Student: The target is a PqqD family protein from Spirosomataceae.
Target sequence: MVNSLAKYRASQCQVSSNLCGSTILLNHRKGTYYELNEVGTTIWERLKTESVTFEELKALILDDYDVDVSVATNDLEKIINELLHEKLLEIA
Starting minibinder: SNYYEELSPEAKKVLKEMAKADPKEAKKILKEFMKKSEDLLDIAKLLMAFADELAKAGKEESAKEYRDLADEFAIVHEELELRAAQ

The predicted pose of the binder on its target:
Amino acid sequence: MVNSLAKYRASQCQVSSNLCGSTILLNHRKGTYYELNEVGTTIWERLKTESVTFEELKALILDDYDVDVSVATNDLEKIINELLHEKLLEIA
Amino acid sequence: SNYYEELSPEAKKVLKEMAKADPKEAKKILKEFMKKSEDLLDIAKLLMAFADELAKAGKEESAKEYRDLADEFAIVHEELELRAAQ
């Protein structure tokens, strides 16, 4: 469950590389990796440079993609929870 | 150096499958191997070997993408090795 008031940012303990339109994230500390699809890549580019809220990230998706609000919310929740679990994202 | 000779038997098979595939299928094959492998260095060597295949085929931009990713896996592997040694 994501916190609507929290700001998220990319962990300092990761690097990312693009591969065929997607992003591969490597966690330096765990030695693990995670792949982001096109939508995930879009929000990641923002998370690399600043701390942002869930609502700000959702707005980014809705501005860039023609998707239903409920779909964007569910997909974003899943991405955020996975990135937190992998320690690739942290709460600022 | 010859990264192919240093690959695990499974990674050698994966490399051959990737080399026959188009770019999207090659990425899919790689992704399945990476999910199963816990050997970051074997992954790095596979990526470098495939980059060499792409370069031989004149696909330099794709080769660079795979080479850059291989370098990151190698760096992470080295960092984990150094940390474990301390």

Tutor: All the structures and outcomes here are computed predictions, with no experimental check.

Student: What is the net effect on binding of A57T in the starting design?

Tutor: No net effect is predicted. Position 57, in the binder's third helix, makes no steady target contact as either alanine or threonine. The starting design remains our reference, the best design so far.

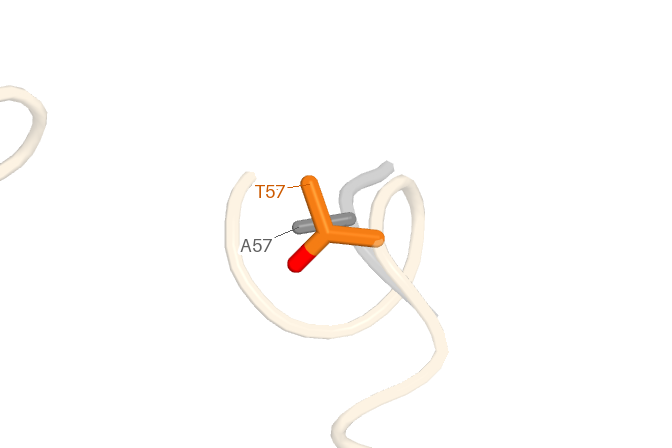
A57T, with no target residue near enough to draw; close-ups show old side chains in gray, new ones in orange and target residues in blue. These views use one predicted model apiece and draw its polar contacts as dashes; the text follows the consensus of the predictions, so the two can differ.

Student: If K31R is made, does binding suffer?

Tutor: No, it is expected to hold steady. K31, in the binder's second helix, lies against target E35 and forms a salt bridge with it. Arginine loses the packing but keeps the bridge, so either positive side chain seems to serve. The reference keeps K31.

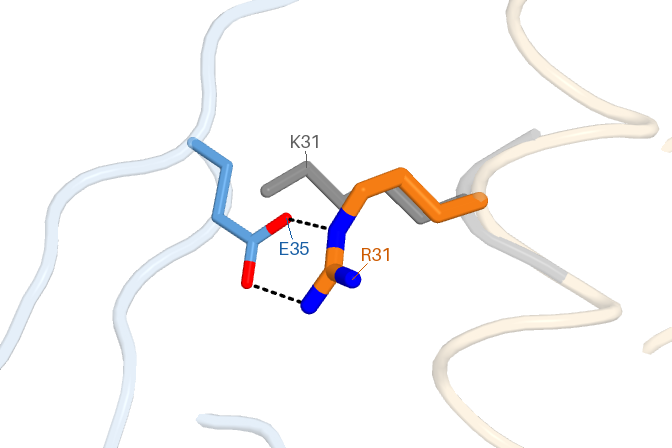
K31R beside target E35.

Student: Does P23K/L40F weaken binding?

Tutor: No, it is predicted to strengthen it. In the second helix, P23 has no steady target contact, whereas lysine reaches target C20. In the third, L40 touches only target G31, while the larger phenylalanine also covers L26 and T32. The added contact may explain the gain, but neither mutation can be credited alone. This mutant becomes the reference.

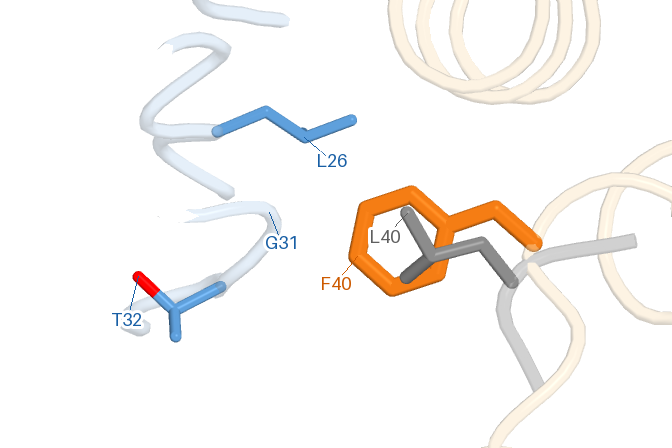
L40F with target L26, G31 and T32.

Student: Does E65I reduce the binder's affinity?

Tutor: Yes, predicted affinity falls. E65, in the fourth helix, rests against target L19 and hydrogen-bonds to the backbone of C20. Isoleucine cannot make that bond and only grazes target S17, N18 and L19. Binder K27 picks up a bond to the C20 backbone but loses its salt bridge to target E35. Glutamate's polar tip seems to matter, and E65 stays.

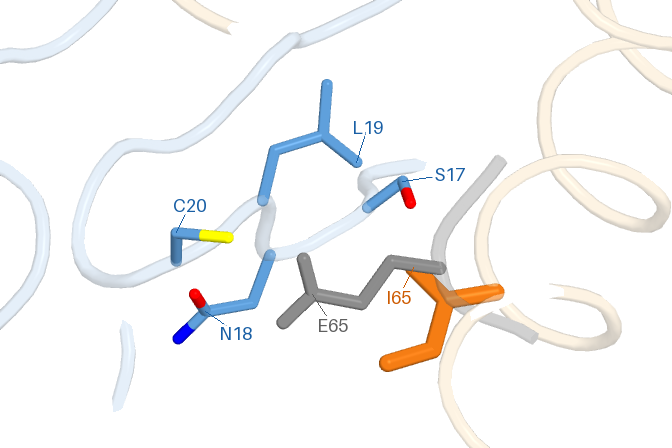
E65I near target S17, N18, L19 and C20.

Student: What is the net effect of E65A/Y66L?

Tutor: A large predicted loss. These neighbors in the fourth helix both lie against target L19, with E65 also bonding to the C20 backbone. The mutant cannot be placed reliably on the target, so its contacts are unknown. Losing the bond and shrinking both side chains could each contribute. The reference is unchanged.

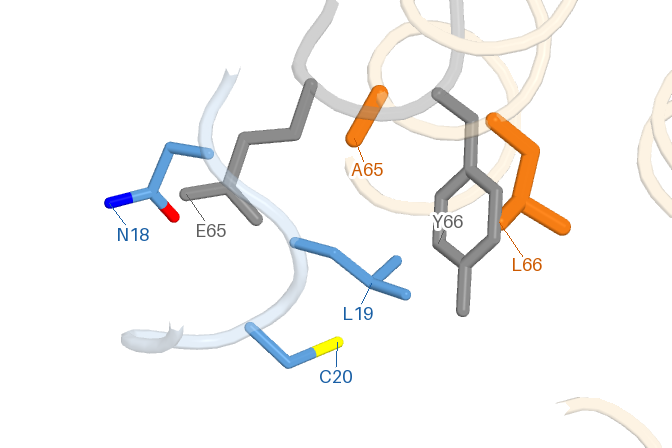
E65A/Y66L with target N18, L19 and C20.

Student: Would binding suffer with F40R?

Tutor: No, it should hold steady, according to the model. Arginine gives up the ring's contacts with target L26 and T32, but stays against G31 and hydrogen-bonds to its backbone. Elsewhere, binder E72 gains bonds to the target's S16 and S17 backbone, while binder K35 and E79 lose theirs to target Y33 and H28. The exchanges may cancel out. F40 stays.

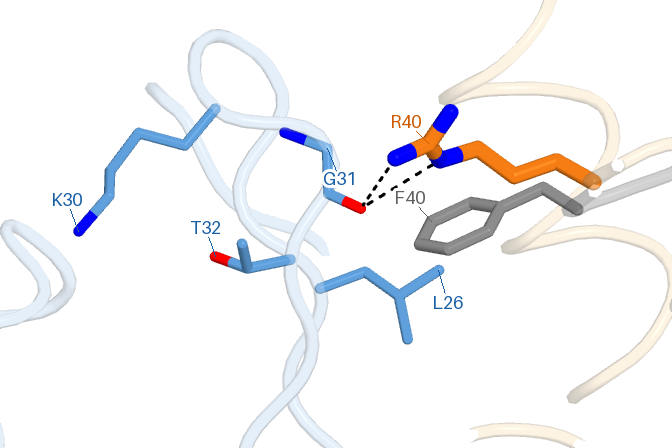
F40R with target L26, K30, G31 and T32.

Student: Does E72A weaken binding?

Tutor: No, modelled binding gets stronger. E72, in the fourth helix, sits against target V15 and L26, both hydrophobic. Alanine keeps the V15 contact, and binder L69 gains a backbone hydrogen bond to target S17, although binder K35 and E79 lose their bonds. Removing a charge from a greasy patch plausibly helps, and a small side chain may let the helix settle. E72A joins the reference.

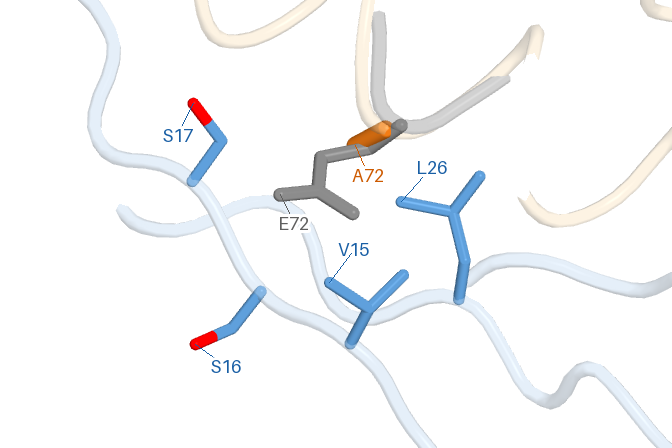
E72A near target V15, S16, S17 and L26.

Student: Does E65I/Y66E reduce affinity?

Tutor: Yes, computed affinity drops sharply. Both positions lose contact with target L19, and the bond to the C20 backbone goes. I65 lies against target N18 instead, and E66 only brushes C20. Binder L69 also loses its bond to target S17 and its contact with I24. A glutamate one position along evidently does not stand in for E65. Neither mutation is kept.

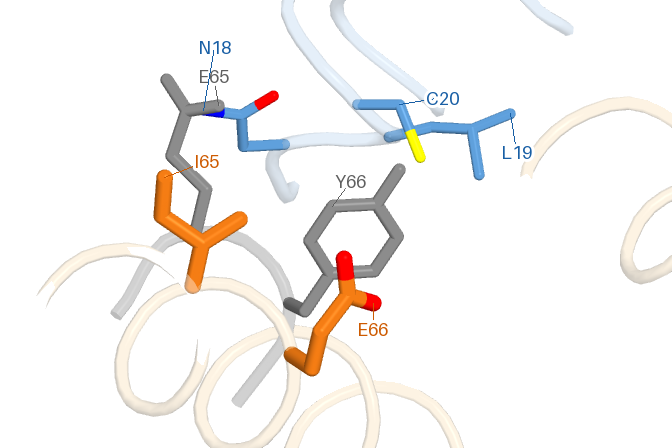
E65I/Y66E with target N18, L19 and C20.

Student: What is the net effect of Y66R?

Tutor: Essentially none is predicted. Arginine lies against target L19 as tyrosine does, probably using the hydrocarbon part of its long side chain. Binder L30 also meets L19, E65 meets target N18, and binder K35 regains its backbone bond to target Y33, without a clear benefit. An aromatic ring seems optional here, though the reference keeps Y66.

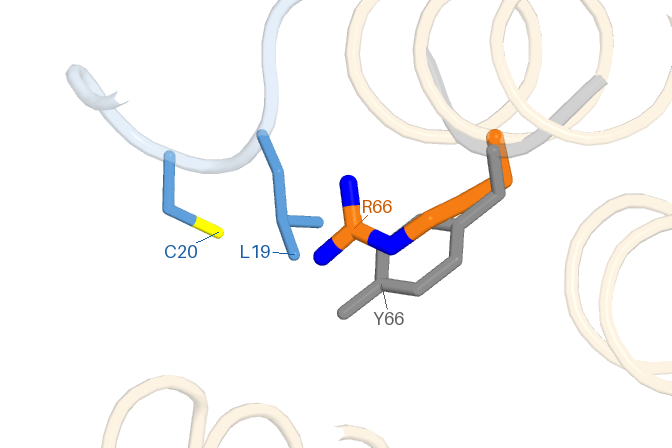
Y66R beside target L19 and C20.

Student: If F73L is made, does binding suffer?

Tutor: No, it is predicted to stay about level. F73, in the fourth helix, rests on target L26, and leucine does the same. A smaller hydrophobic side chain appears sufficient for that contact but adds nothing, so F73 is retained.

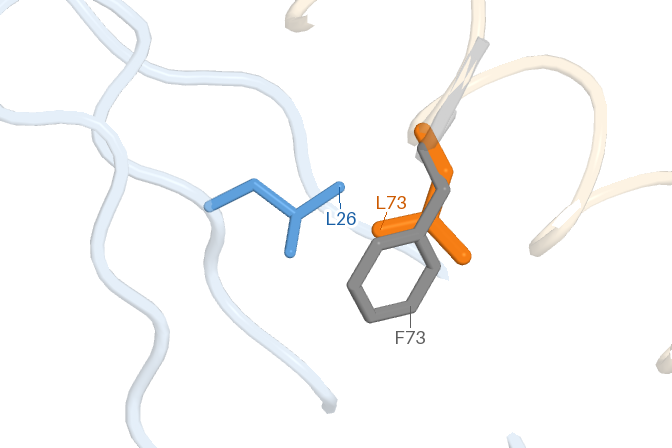
F73L beside target L26.

Student: Does L69M weaken binding?

Tutor: Yes, greatly, in the prediction. L69, in the fourth helix, sits against target S17 and I24 and makes a backbone hydrogen bond to S17. Methionine keeps all of this and also reaches target L19, so the contacts don't explain the loss. Perhaps branched leucine fits better than a longer, more flexible chain. L69 stays.

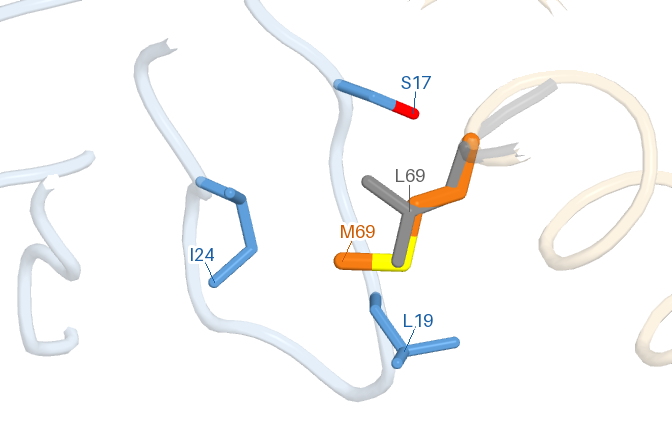
L69M with target S17, L19 and I24.

Student: Does L30Y/E65T reduce affinity?

Tutor: Yes, predicted affinity is much lower, and no dependable arrangement of the complex emerges. In the reference, L30 in the second helix just grazes target L19, while E65 touches L19 and bonds to the C20 backbone. Tyrosine might crowd that space, and threonine may be too short to make the bond, but their effects cannot be separated. Both are dropped.

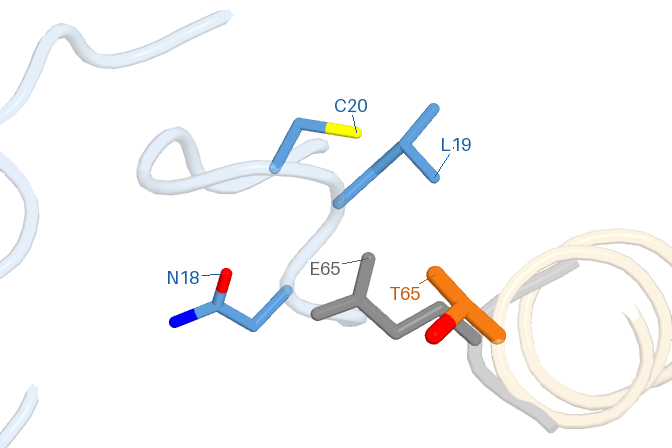
E65T with target N18, L19 and C20.

Student: What is the net effect of K27S?

Tutor: A net loss in predicted binding. From the second helix, K27 runs along target L19 and C20, hydrogen-bonds to S22 and forms a salt bridge with E35. Short, uncharged serine loses both polar links and scarcely reaches L19 and C20. Lysine's length and charge probably both count, and it stays.

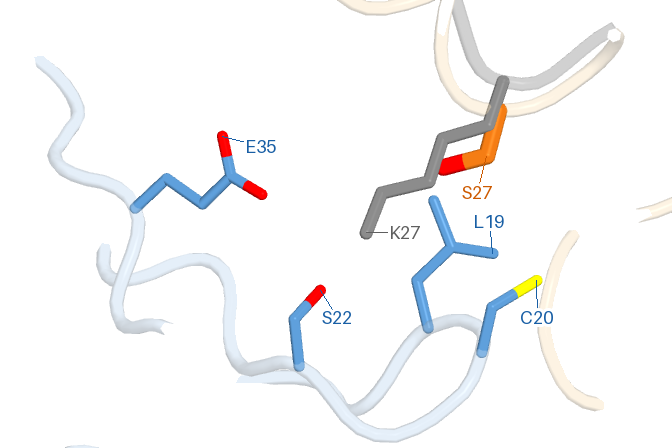
K27S with target L19, C20, S22 and E35.

Student: Would M34H make binding suffer?

Tutor: Yes, binding is expected to suffer. M34, in the second helix, rests on target Y33. Histidine keeps that contact, adds T32 and bonds to the backbone of target G31. However, binder K31 loses its salt bridge to target E35, and F40 comes away from target L26 and T32. The rigid, polar ring may gain its contacts at its neighbors' expense. The reference keeps M34.

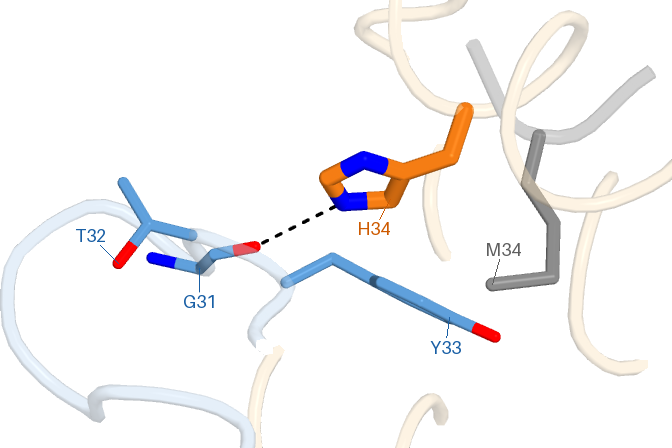
M34H with target G31, T32 and Y33.

Student: Does F40L/R83H weaken binding?

Tutor: No, modelled binding looks unaffected. Leucine gives up F40's contacts with target L26 and T32 and only skims G31. R83, late in the fourth helix, bonds to the target's H28 backbone but presses against R29, another positive residue. Histidine loses the bond and hardly touches R29, which binder L80 now contacts. Relief from repulsion might offset the lost contacts, or they may matter little. The reference stands.

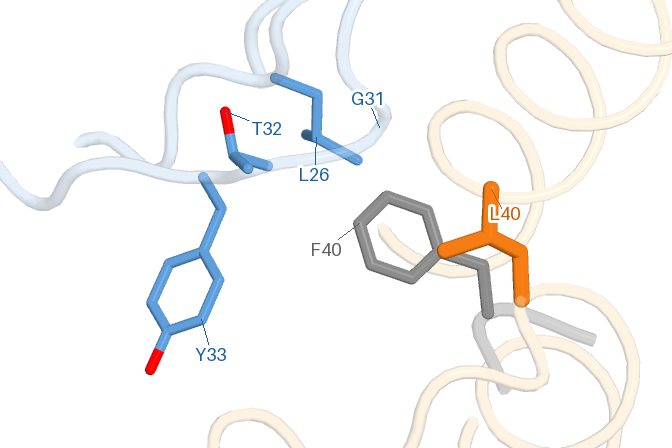
F40L with target L26, G31, T32 and Y33.

Student: Does F73H reduce affinity?

Tutor: No, predicted affinity increases. Histidine keeps the contact with target L26, and also lies against Y33 and hydrogen-bonds to it. Binder A72 now reaches L26, while F40 loses L26 and T32. Neither phenylalanine nor leucine has a side chain able to form that bond, which may be why histidine does better. F73H enters the reference.

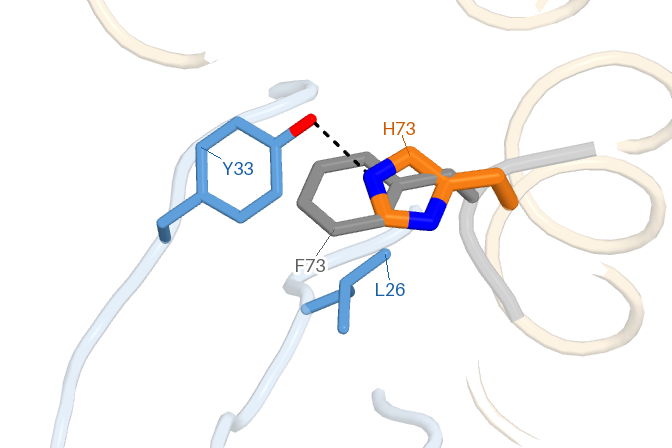
F73H with target L26 and Y33.

Student: What is the net effect of E65K?

Tutor: A large loss is predicted. Lysine forms hydrogen bonds with target S17 and N18, but gives up the L19 contact and the bond to the C20 backbone. Binder L69 loses its bond to S17, and A72 and F40 lose target L26 and Y33, respectively. New contacts from binder K27, I75 and R83 do not compensate. Glutamate's side chain accepts hydrogen bonds whereas lysine's donates them, so it probably cannot hold this target loop in the same way. E65 stays.

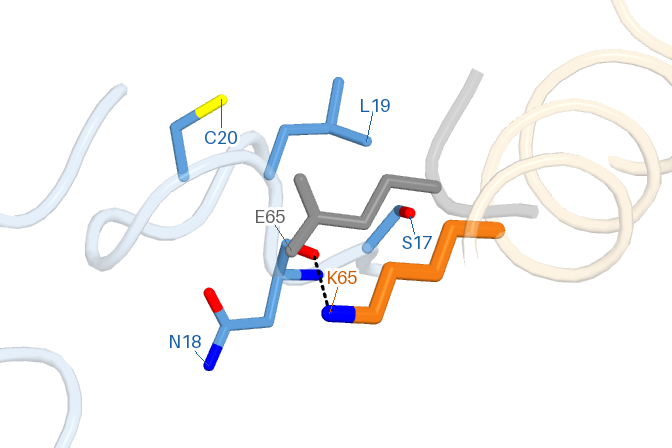
E65K with target S17, N18, L19 and C20.

Student: Which design is best overall?

Tutor: The one carrying P23K/L40F/E72A/F73H. It is predicted to bind far better than the start, with a confidently modelled interface.
Final sequence: SNYYEELSPEAKKVLKEMAKADKKEAKKILKEFMKKSEDFLDIAKLLMAFADELAKAGKEESAKEYRDLADAHAIVHEELELRAAQ

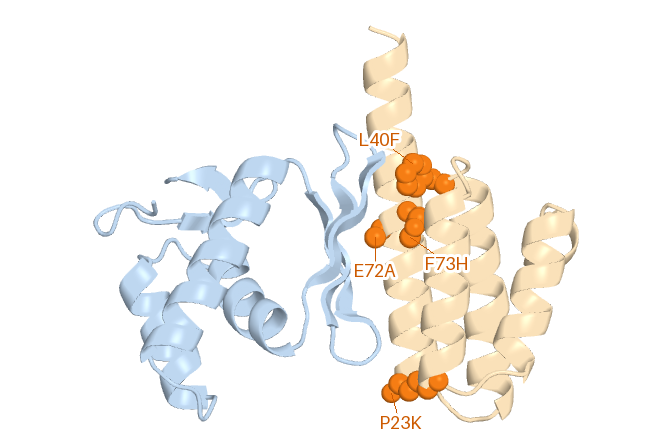
The final complex, with the target in pale blue, the binder in pale orange and side chains that differ from the start as orange spheres.

Student: What does this target want from a binder?

Tutor: The predictions favor a binder whose second and fourth helices cover the target's strands and hold the loop at C20. Glutamate is preferred at binder position 65, bonding to that loop's backbone; every mutant replacing it fares worse. Position 27 calls for a long, positive side chain reaching target S22 and E35, with lysine or arginine at 31 also pairing with E35.

Along the strands, the predictions favor leucine at binder position 69 against target S17 and I24, small, uncharged alanine at 72 over V15 and L26, and methionine at 34 against Y33. At 73, histidine both packs and hydrogen-bonds with target Y33. Binder K23 touches target C20 and V76 covers L26 and H28, though neither is tested alone. Positions 40 and 66 are more forgiving, each accepting an aromatic residue or arginine.

The predictions argue against replacing binder E65, shortening K27, or putting methionine at 69 or histidine at 34. Those last two mutants add contacts at the mutated position yet lose predicted affinity, so judge each side chain by how the whole interface fits around it.